Substitutions in an antibody Fv modelled against HisH

The target was HisH from Pseudomonadota, the glutaminase subunit of imidazole glycerol phosphate synthase. Its site combined strand residues V118, W120, Y142 and V144, a loop at P114 to P116, a helical stretch including K14, N18 and A22, and the region from H182 to L191.

Target sequence: MNIGVLNYGMGNIKSVLNAIDAVGYDAHVVAAAEQLAELTHLIIPGVGAFGNAMANLASAALLEAIHDHVQQGRPLMGVCLGMQLLATQGEEGGVNAGLDLIPGVVRHLEVDAPVPHVGWNALIHHQEHPIFQGVKKHVDFYFVHSYYFAAQDRRHVIAETEYGASFPVVVGRDNIVGVQFHPEKSQDNGLKILENFCEWDGRC

Starting Fv: VH: EVQLVQSGAEVKKPGESLKISCKASGYDFLLYFIGWVRQMPGKGLEWMGIIVPADLKTRYSPSFQGQVTISADKSISTAYLQWSSLKASDTAMYYCARLDILNFDFEYWGQGTLVTVSS VL: DIQMTQSPSSLSASVGDRVTITCQASQDVLNYFNWYQQKPGKAPKLLIYDADDLHTGVPSRFSGSGSGTDFTLTISSLQPEDIATYYCQQHRSSPYFTFGQGTKVEIK

Predicted complex (target, then binder):
Amino acid sequence: MNIGVLNYGMGNIKSVLNAIDAVGYDAHVVAAAEQLAELTHLIIPGVGAFGNAMANLASAALLEAIHDHVQQGRPLMGVCLGMQLLATQGEEGGVNAGLDLIPGVVRHLEVDAPVPHVGWNALIHHQEHPIFQGVKKHVDFYFVHSYYFAAQDRRHVIAETEYGASFPVVVGRDNIVGVQFHPEKSQDNGLKILENFCEWDGRC
Amino acid sequence: EVQLVQSGAEVKKPGESLKISCKASGYDFLLYFIGWVRQMPGKGLEWMGIIVPADLKTRYSPSFQGQVTISADKSISTAYLQWSSLKASDTAMYYCARLDILNFDFEYWGQGTLVTVSS
Amino acid sequence: DIQMTQSPSSLSASVGDRVTITCQASQDVLNYFNWYQQKPGKAPKLLIYDADDLHTGVPSRFSGSGSGTDFTLTISSLQPEDIATYYCQQHRSSPYFTFGQGTKVEIK
């Protein structure tokens, strides 16, 4: 088992690595295309702007390697910004192409509540997924975001949350899953999400 | 420049109510949490609770649940700590502090409000 | 409920001495752990975050180490301005936090 956490200059790596270690798995930092080819599991973390993230991925020549990982059926998880990058495109700071792994557009939250969405909030589950094995349905997760993943196909929406309106916060397709919340900052329930991902073989 | 300016020292009698304030400036009030920390004379720091200014939800330390009320007024970027009936054991210094929303550290602190409760 | 126990409760050392303060958590807190310095009559200030990362502007003589349940703050060469009480704090249980009882550092 070879679990990698992608360093593409958007941070949040140390916390994710420590969380994976806490649940009994070893993960390491990867930053080059050849390192991705050796992984069994890939985690794309990060915080910040969609456009900057995609520019960093392109300049590090990582786009093809990420797509190759997915095409080989190997599990991929996007966390927070990393979830948003799975989309077709993002509207933060102008229109930028995403990884185009799950059809959708990342858009600014236009809700009757203060933006950004910051704090602990529960999920509205629409589908089962291996990452939720052993996780109770009414537990809180930690959110901090101004943009959300507007999924084109509702079959890819695993869970939503309610914050002035309902919107997707867990998306998935085949061996790809994304969470808008920070599992590494969501206590034991968030650690369980990461443990379940490490144990997932990419099949639903 | 990030600043947290607290209301002035208070001298009260047991049984009286009190509401102290923490006015934030130099940053977006909705993007960070405000925590309250008690320090009894000659003692250490005790975390009392936090408020999420975006939705006004609060979380309290078990030791302070039901003992105080934390609130905020978003329109003036101000957080509050409130007692309905003070006790002599409430005599302490009270700090507000801004909690970083990603790192969960208290980077910026108010100057403190000394509350003295004596008969 | 995660309890944080510091030792020693107080210490006295000479200028230039290496000072070590320990903090023990009752449960595994990973690296979700900070150190604060409080000088007499002043508000606390952040010293070290994530167990071993120095906050901006903190002198390099300060260092943090440890993970899990056992953490150490080290001052490699004590200076007169380091007279303070030092507090550890865990944030593994966020939004619930716990401070240690404090370690008072004085100059002989």

Every structure and outcome here came from computation, and no affinity was measured. Numbering runs sequentially along each chain, without an antibody numbering scheme. Binder residues are marked heavy-chain or light-chain, and unmarked residues belong to the target.

1. Once heavy-chain I50->D and F104->Y were introduced, the Fv became a far weaker predicted binder than the starting design, which remained the running best. Heavy-chain I50 in CDR-H2 had packed against W120, and heavy-chain F104 in CDR-H3 against W120, Y142 and K185. The candidate could not be placed reliably on the target, so its contacts were unknown. Burying a carboxylate or a hydroxyl beside those rings could be costly, but neither substitution was tested alone.

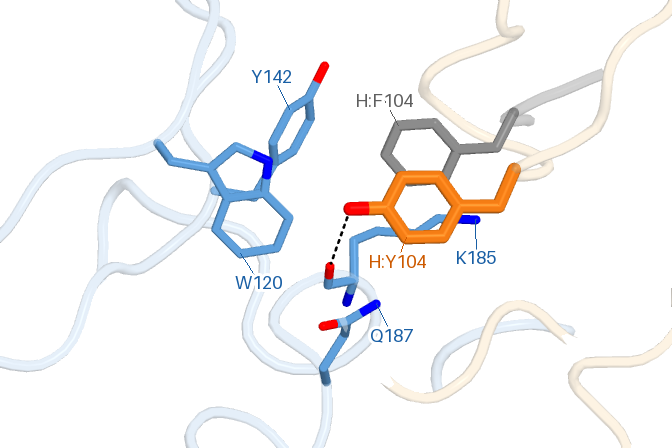
Heavy-chain F104->Y near target W120, Y142, K185 and Q187, with the old side chain gray, the new one orange and target residues blue. The close-ups each come from a single predicted structure, whose polar contacts are dashed; a bond that most other predictions lack is treated as absent in the text.

2. Heavy-chain F104->N with light-chain L30->G was predicted to reduce affinity, and was dropped. The asparagine only grazed K185, giving up the ring's packing on W120 and Y142, while the glycine in CDR-L1 lost the leucine's contact with A22. Heavy-chain I50 also left W120, light-chain N31 stopped packing on N18, and light-chain Y32 lost its hydrogen bond to the E184 backbone. Both substitutions removed hydrophobic surface, so either could have been responsible.

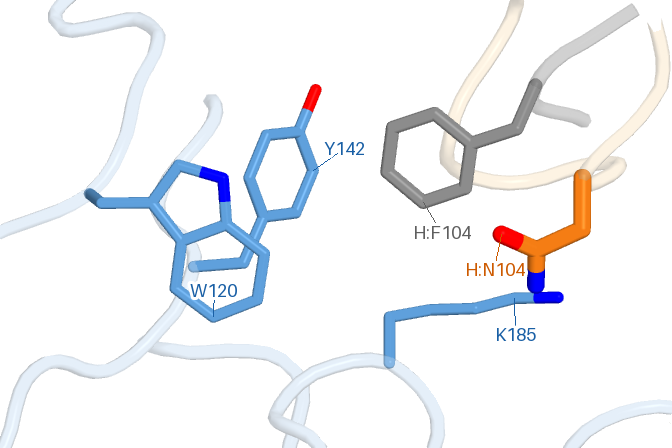
Heavy-chain F104->N with target W120, Y142 and K185.

3. As a variant of the running best, heavy-chain F33->G was a weaker binder in the model and was not kept. This CDR-H1 phenylalanine had lain against V118, W120 and Y142, and glycine made no lasting contact. Heavy-chain V52 and A54 picked up V118, but heavy-chain I50 lost W120. The ring apparently filled a hydrophobic space that its neighbours could not make up for.

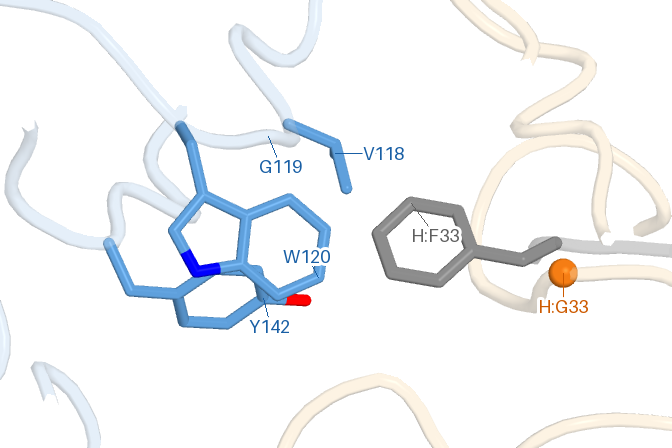
Heavy-chain F33->G with target V118, G119, W120 and Y142.

4. With light-chain R92->F in place, the Fv became a tighter predicted binder and the new running best. The CDR-L3 arginine had formed a salt bridge with D188, whereas phenylalanine packed against Q187 and L191. An exposed ion pair often gains little over leaving both charges in water, so covering the nonpolar side chain of L191 was plausibly worth more.

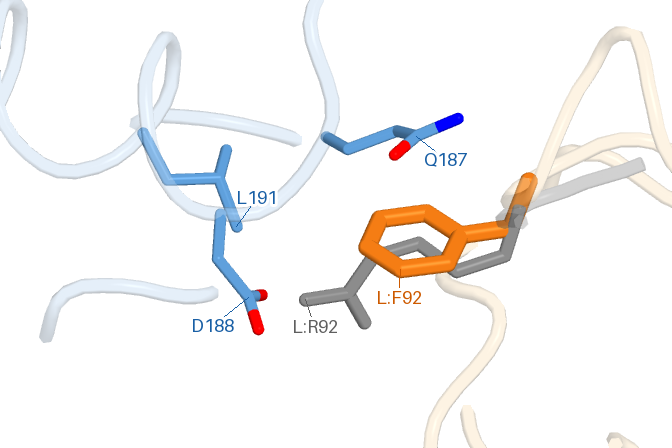
Light-chain R92->F with target Q187, D188 and L191.

5. Light-chain Y32->D was computed to enhance affinity, and it was carried forward. The CDR-L1 tyrosine had hydrogen-bonded to the E184 backbone, while the aspartate held no consistent target contact. The contacts therefore did not explain the gain, although a longer-range attraction to K185 was one possibility.

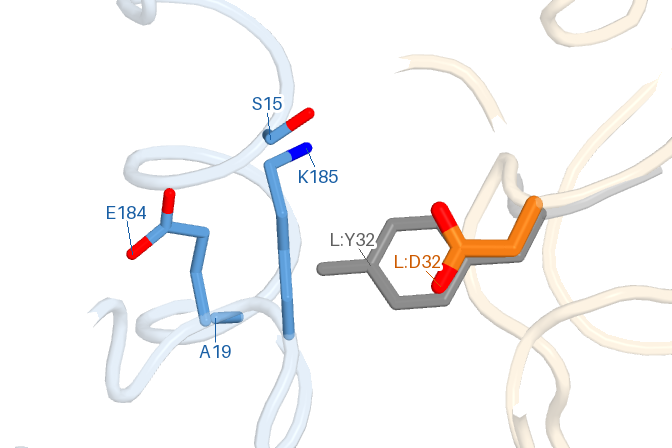
Light-chain Y32->D with target S15, A19, E184 and K185.

6. Against the running best, light-chain D52->W with P95->Y was predicted to bind far more weakly, and was discarded. In CDR-L2, a salt bridge to K14 gave way to tryptophan packing on that lysine. In CDR-L3, tyrosine touched W120 as proline had, but its surroundings shifted: the backbone hydrogen bond to Q187 passed from light-chain S94 to light-chain S93, and light-chain S94 and heavy-chain R59 met W120. Lost charge pairing, a reshaped loop or both could have accounted for the drop.

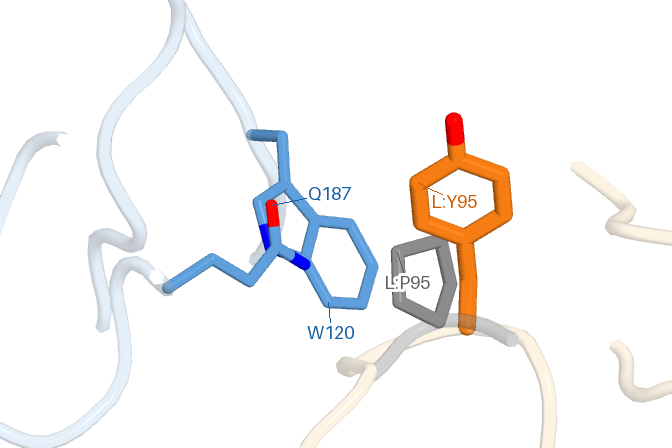
Light-chain P95->Y with target W120 and Q187.

7. After heavy-chain L30->T, the Fv was predicted to bind neither more tightly nor more weakly, so the running best stood. Neither side chain kept a regular contact with the target. This CDR-H1 position seemed peripheral enough to accept a smaller, more polar residue.

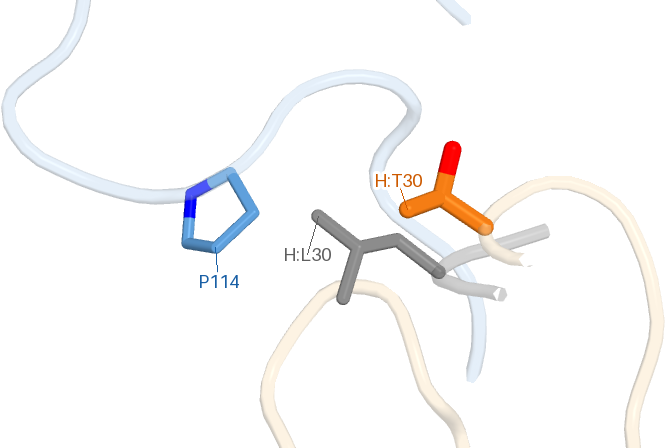
Heavy-chain L30->T with target P114.

8. Heavy-chain I101->W came out roughly affinity-neutral in the prediction and was not adopted. Tryptophan preserved this CDR-H3 position's packing on V118 and V144 and its backbone hydrogen bond to Y142, and it also reached P116. Meanwhile, heavy-chain F104 lost contact with K185. There was evidently room for a large ring, but the added packing may have been offset by that loss.

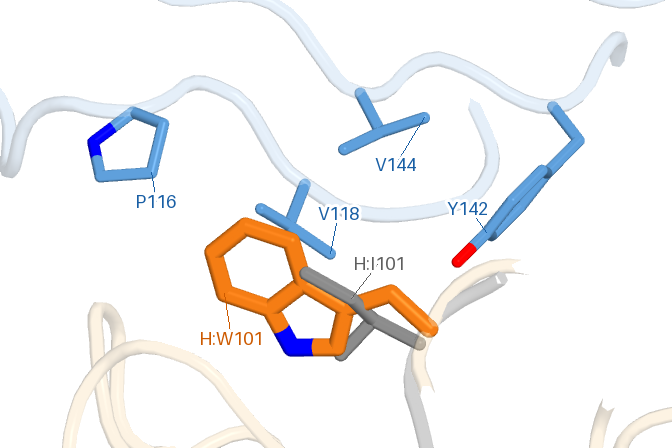
Heavy-chain I101->W with target P116, V118, Y142 and V144.

9. The candidate carrying heavy-chain F33->Y and light-chain N31->D was a weaker predicted binder than the running best, and was set aside. Tyrosine retained the packing on V118, W120 and Y142 and added a hydrogen bond to Y142. Aspartate likewise stayed against N18 and hydrogen-bonded to it. Heavy-chain L102 gained H182 and light-chain S93 gained a backbone hydrogen bond to Q187, while heavy-chain F104 lost K185. The contacts gave no clear reason for the decline, though the new polar groups may have cost more to strip of water than their bonds repaid.

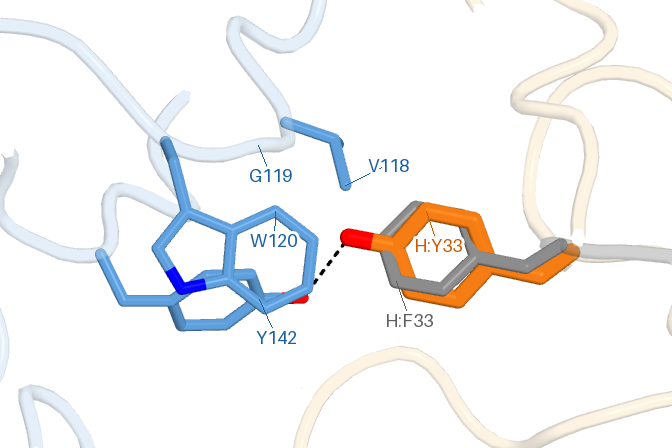
Heavy-chain F33->Y with target V118, G119, W120 and Y142.

10. Once light-chain D52->E and P95->I were introduced, the modelled binding weakened, and neither was retained. Glutamate preserved the salt bridge with K14, but isoleucine lost the proline's contact with W120. Light-chain F92 and S94 both lost their contacts with Q187. These losses clustered in CDR-L3, suggesting that proline helped shape the loop, although the longer acid could not be ruled out as a cause.

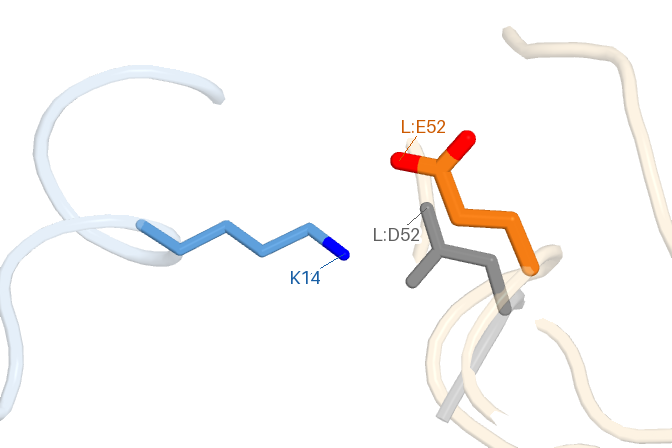
Light-chain D52->E with target K14.

11. Heavy-chain A54->I with L99->V was predicted to enhance affinity, and the pair entered the running best. The CDR-H2 alanine had only brushed P114, whereas isoleucine packed along P114, V115, P116 and V118. Heavy-chain position 99 in CDR-H3 had no persistent target contact before or after, and light-chain D50 lost a backbone hydrogen bond to K14. A branched hydrocarbon suited that nonpolar loop and offered the likelier explanation, but its effect was never isolated.

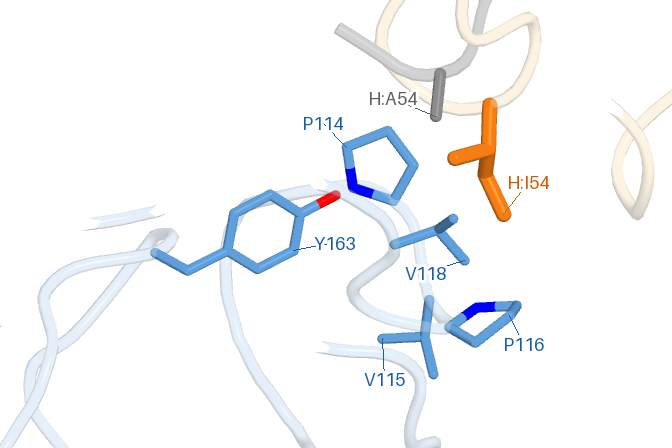
Heavy-chain A54->I with target P114, V115, P116, V118 and Y163.

12. As a variant of the running best, heavy-chain V52->I with light-chain P95->F was expected to bind more weakly, and was left behind. Isoleucine lost the valine's contact with V118, while phenylalanine reached Y142 as well as W120. Heavy-chain F33 lost both of those aromatics, and heavy-chain I101 lost V118. The added bulk may have crowded out the existing packing. Gains elsewhere apparently did not compensate: heavy-chain L102 touched H182, light-chain D32 formed a salt bridge with K185, and light-chain D50 recovered its backbone bond to K14.

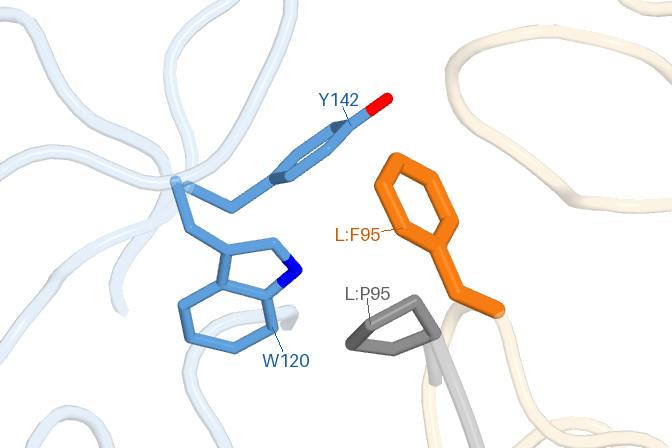
Light-chain P95->F with target W120 and Y142.

13. With heavy-chain P53->V and F106->A, the Fv became a tighter predicted binder, and both were carried forward. Neither position, in CDR-H2 and CDR-H3 respectively, made a stable target contact before or after. An indirect effect on loop conformation was conceivable, but the contacts neither explained the gain nor showed which substitution mattered.

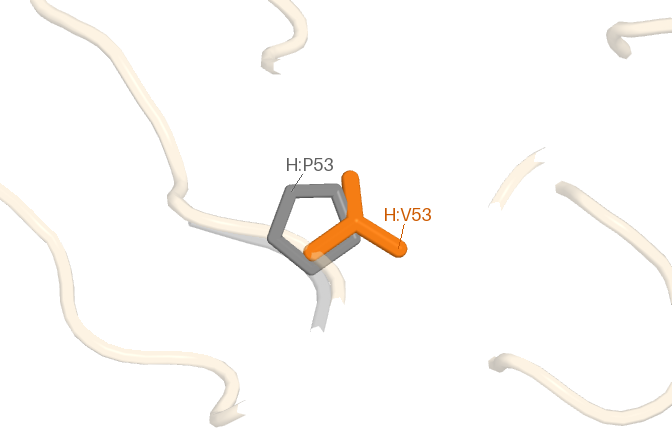
Heavy-chain P53->V, with no target residue near enough to be drawn.

14. Heavy-chain D55->N was computed to be about affinity-neutral, leaving the running best unchanged. Both residues packed against P114 from CDR-H2, and asparagine added a hydrogen bond to the V118 backbone. Its amide could donate a bond that a carboxylate could not, but this may simply have replaced one made with water.

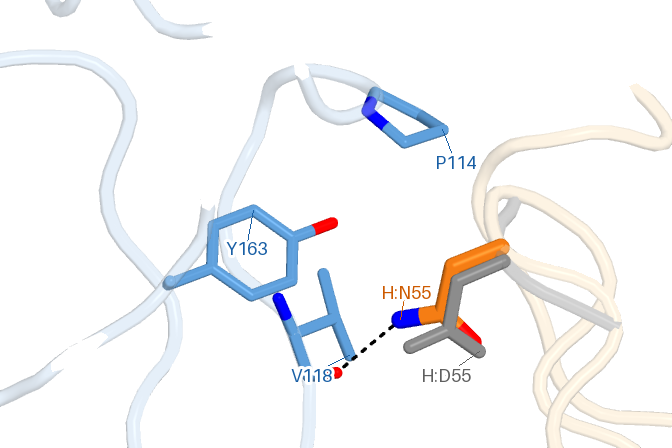
Heavy-chain D55->N with target P114, V118 and Y163.

The best design overall was candidate 13, carrying heavy-chain P53->V, A54->I, L99->V and F106->A plus light-chain Y32->D and R92->F. It had a confidently modelled interface and was predicted to bind far better than the starting Fv.

Final Fv: VH: EVQLVQSGAEVKKPGESLKISCKASGYDFLLYFIGWVRQMPGKGLEWMGIIVVIDLKTRYSPSFQGQVTISADKSISTAYLQWSSLKASDTAMYYCARVDILNFDAEYWGQGTLVTVSS VL: DIQMTQSPSSLSASVGDRVTITCQASQDVLNDFNWYQQKPGKAPKLLIYDADDLHTGVPSRFSGSGSGTDFTLTISSLQPEDIATYYCQQHFSSPYFTFGQGTKVEIK

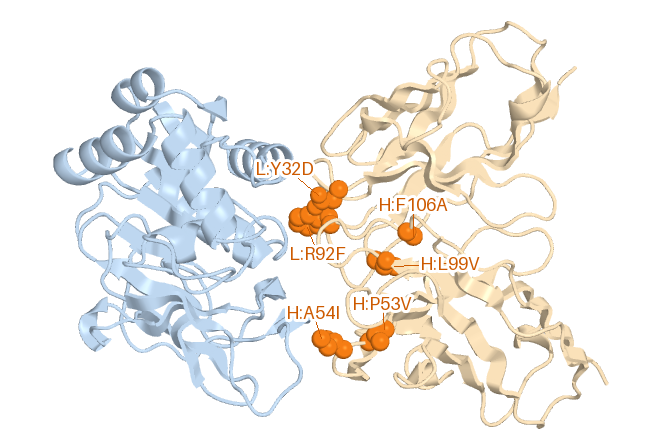
The final complex, with the target pale blue, the binder pale orange and side chains differing from the start as orange spheres.

The predictions favored a hydrophobic centre over V118, W120, Y142 and V144, supplied by phenylalanines at heavy-chain 33 and 104 and aliphatic residues at heavy-chain 50, 52 and 101, the last also tolerating tryptophan. They favored extending that packing with phenylalanine at light-chain 92 against L191, and probably with isoleucine at heavy-chain 54 against the P114 loop. Aspartate was preferred to tyrosine at light-chain 32, for unclear reasons. The best model also kept light-chain D52 and D53 paired with K14, light-chain P95 against W120, and backbone hydrogen bonds from heavy-chain I101, heavy-chain L102 and light-chain S94 to Y142, K185 and Q187, respectively.

The predictions argued against stripping away the heavy-chain F33 ring. More tentatively, since these substitutions came in pairs, they disfavored adding polar groups to the hydrophobic centre or replacing light-chain P95 or D52. Extra hydrogen bonds or bulk did not reliably improve predicted binding, particularly when established packing was lost.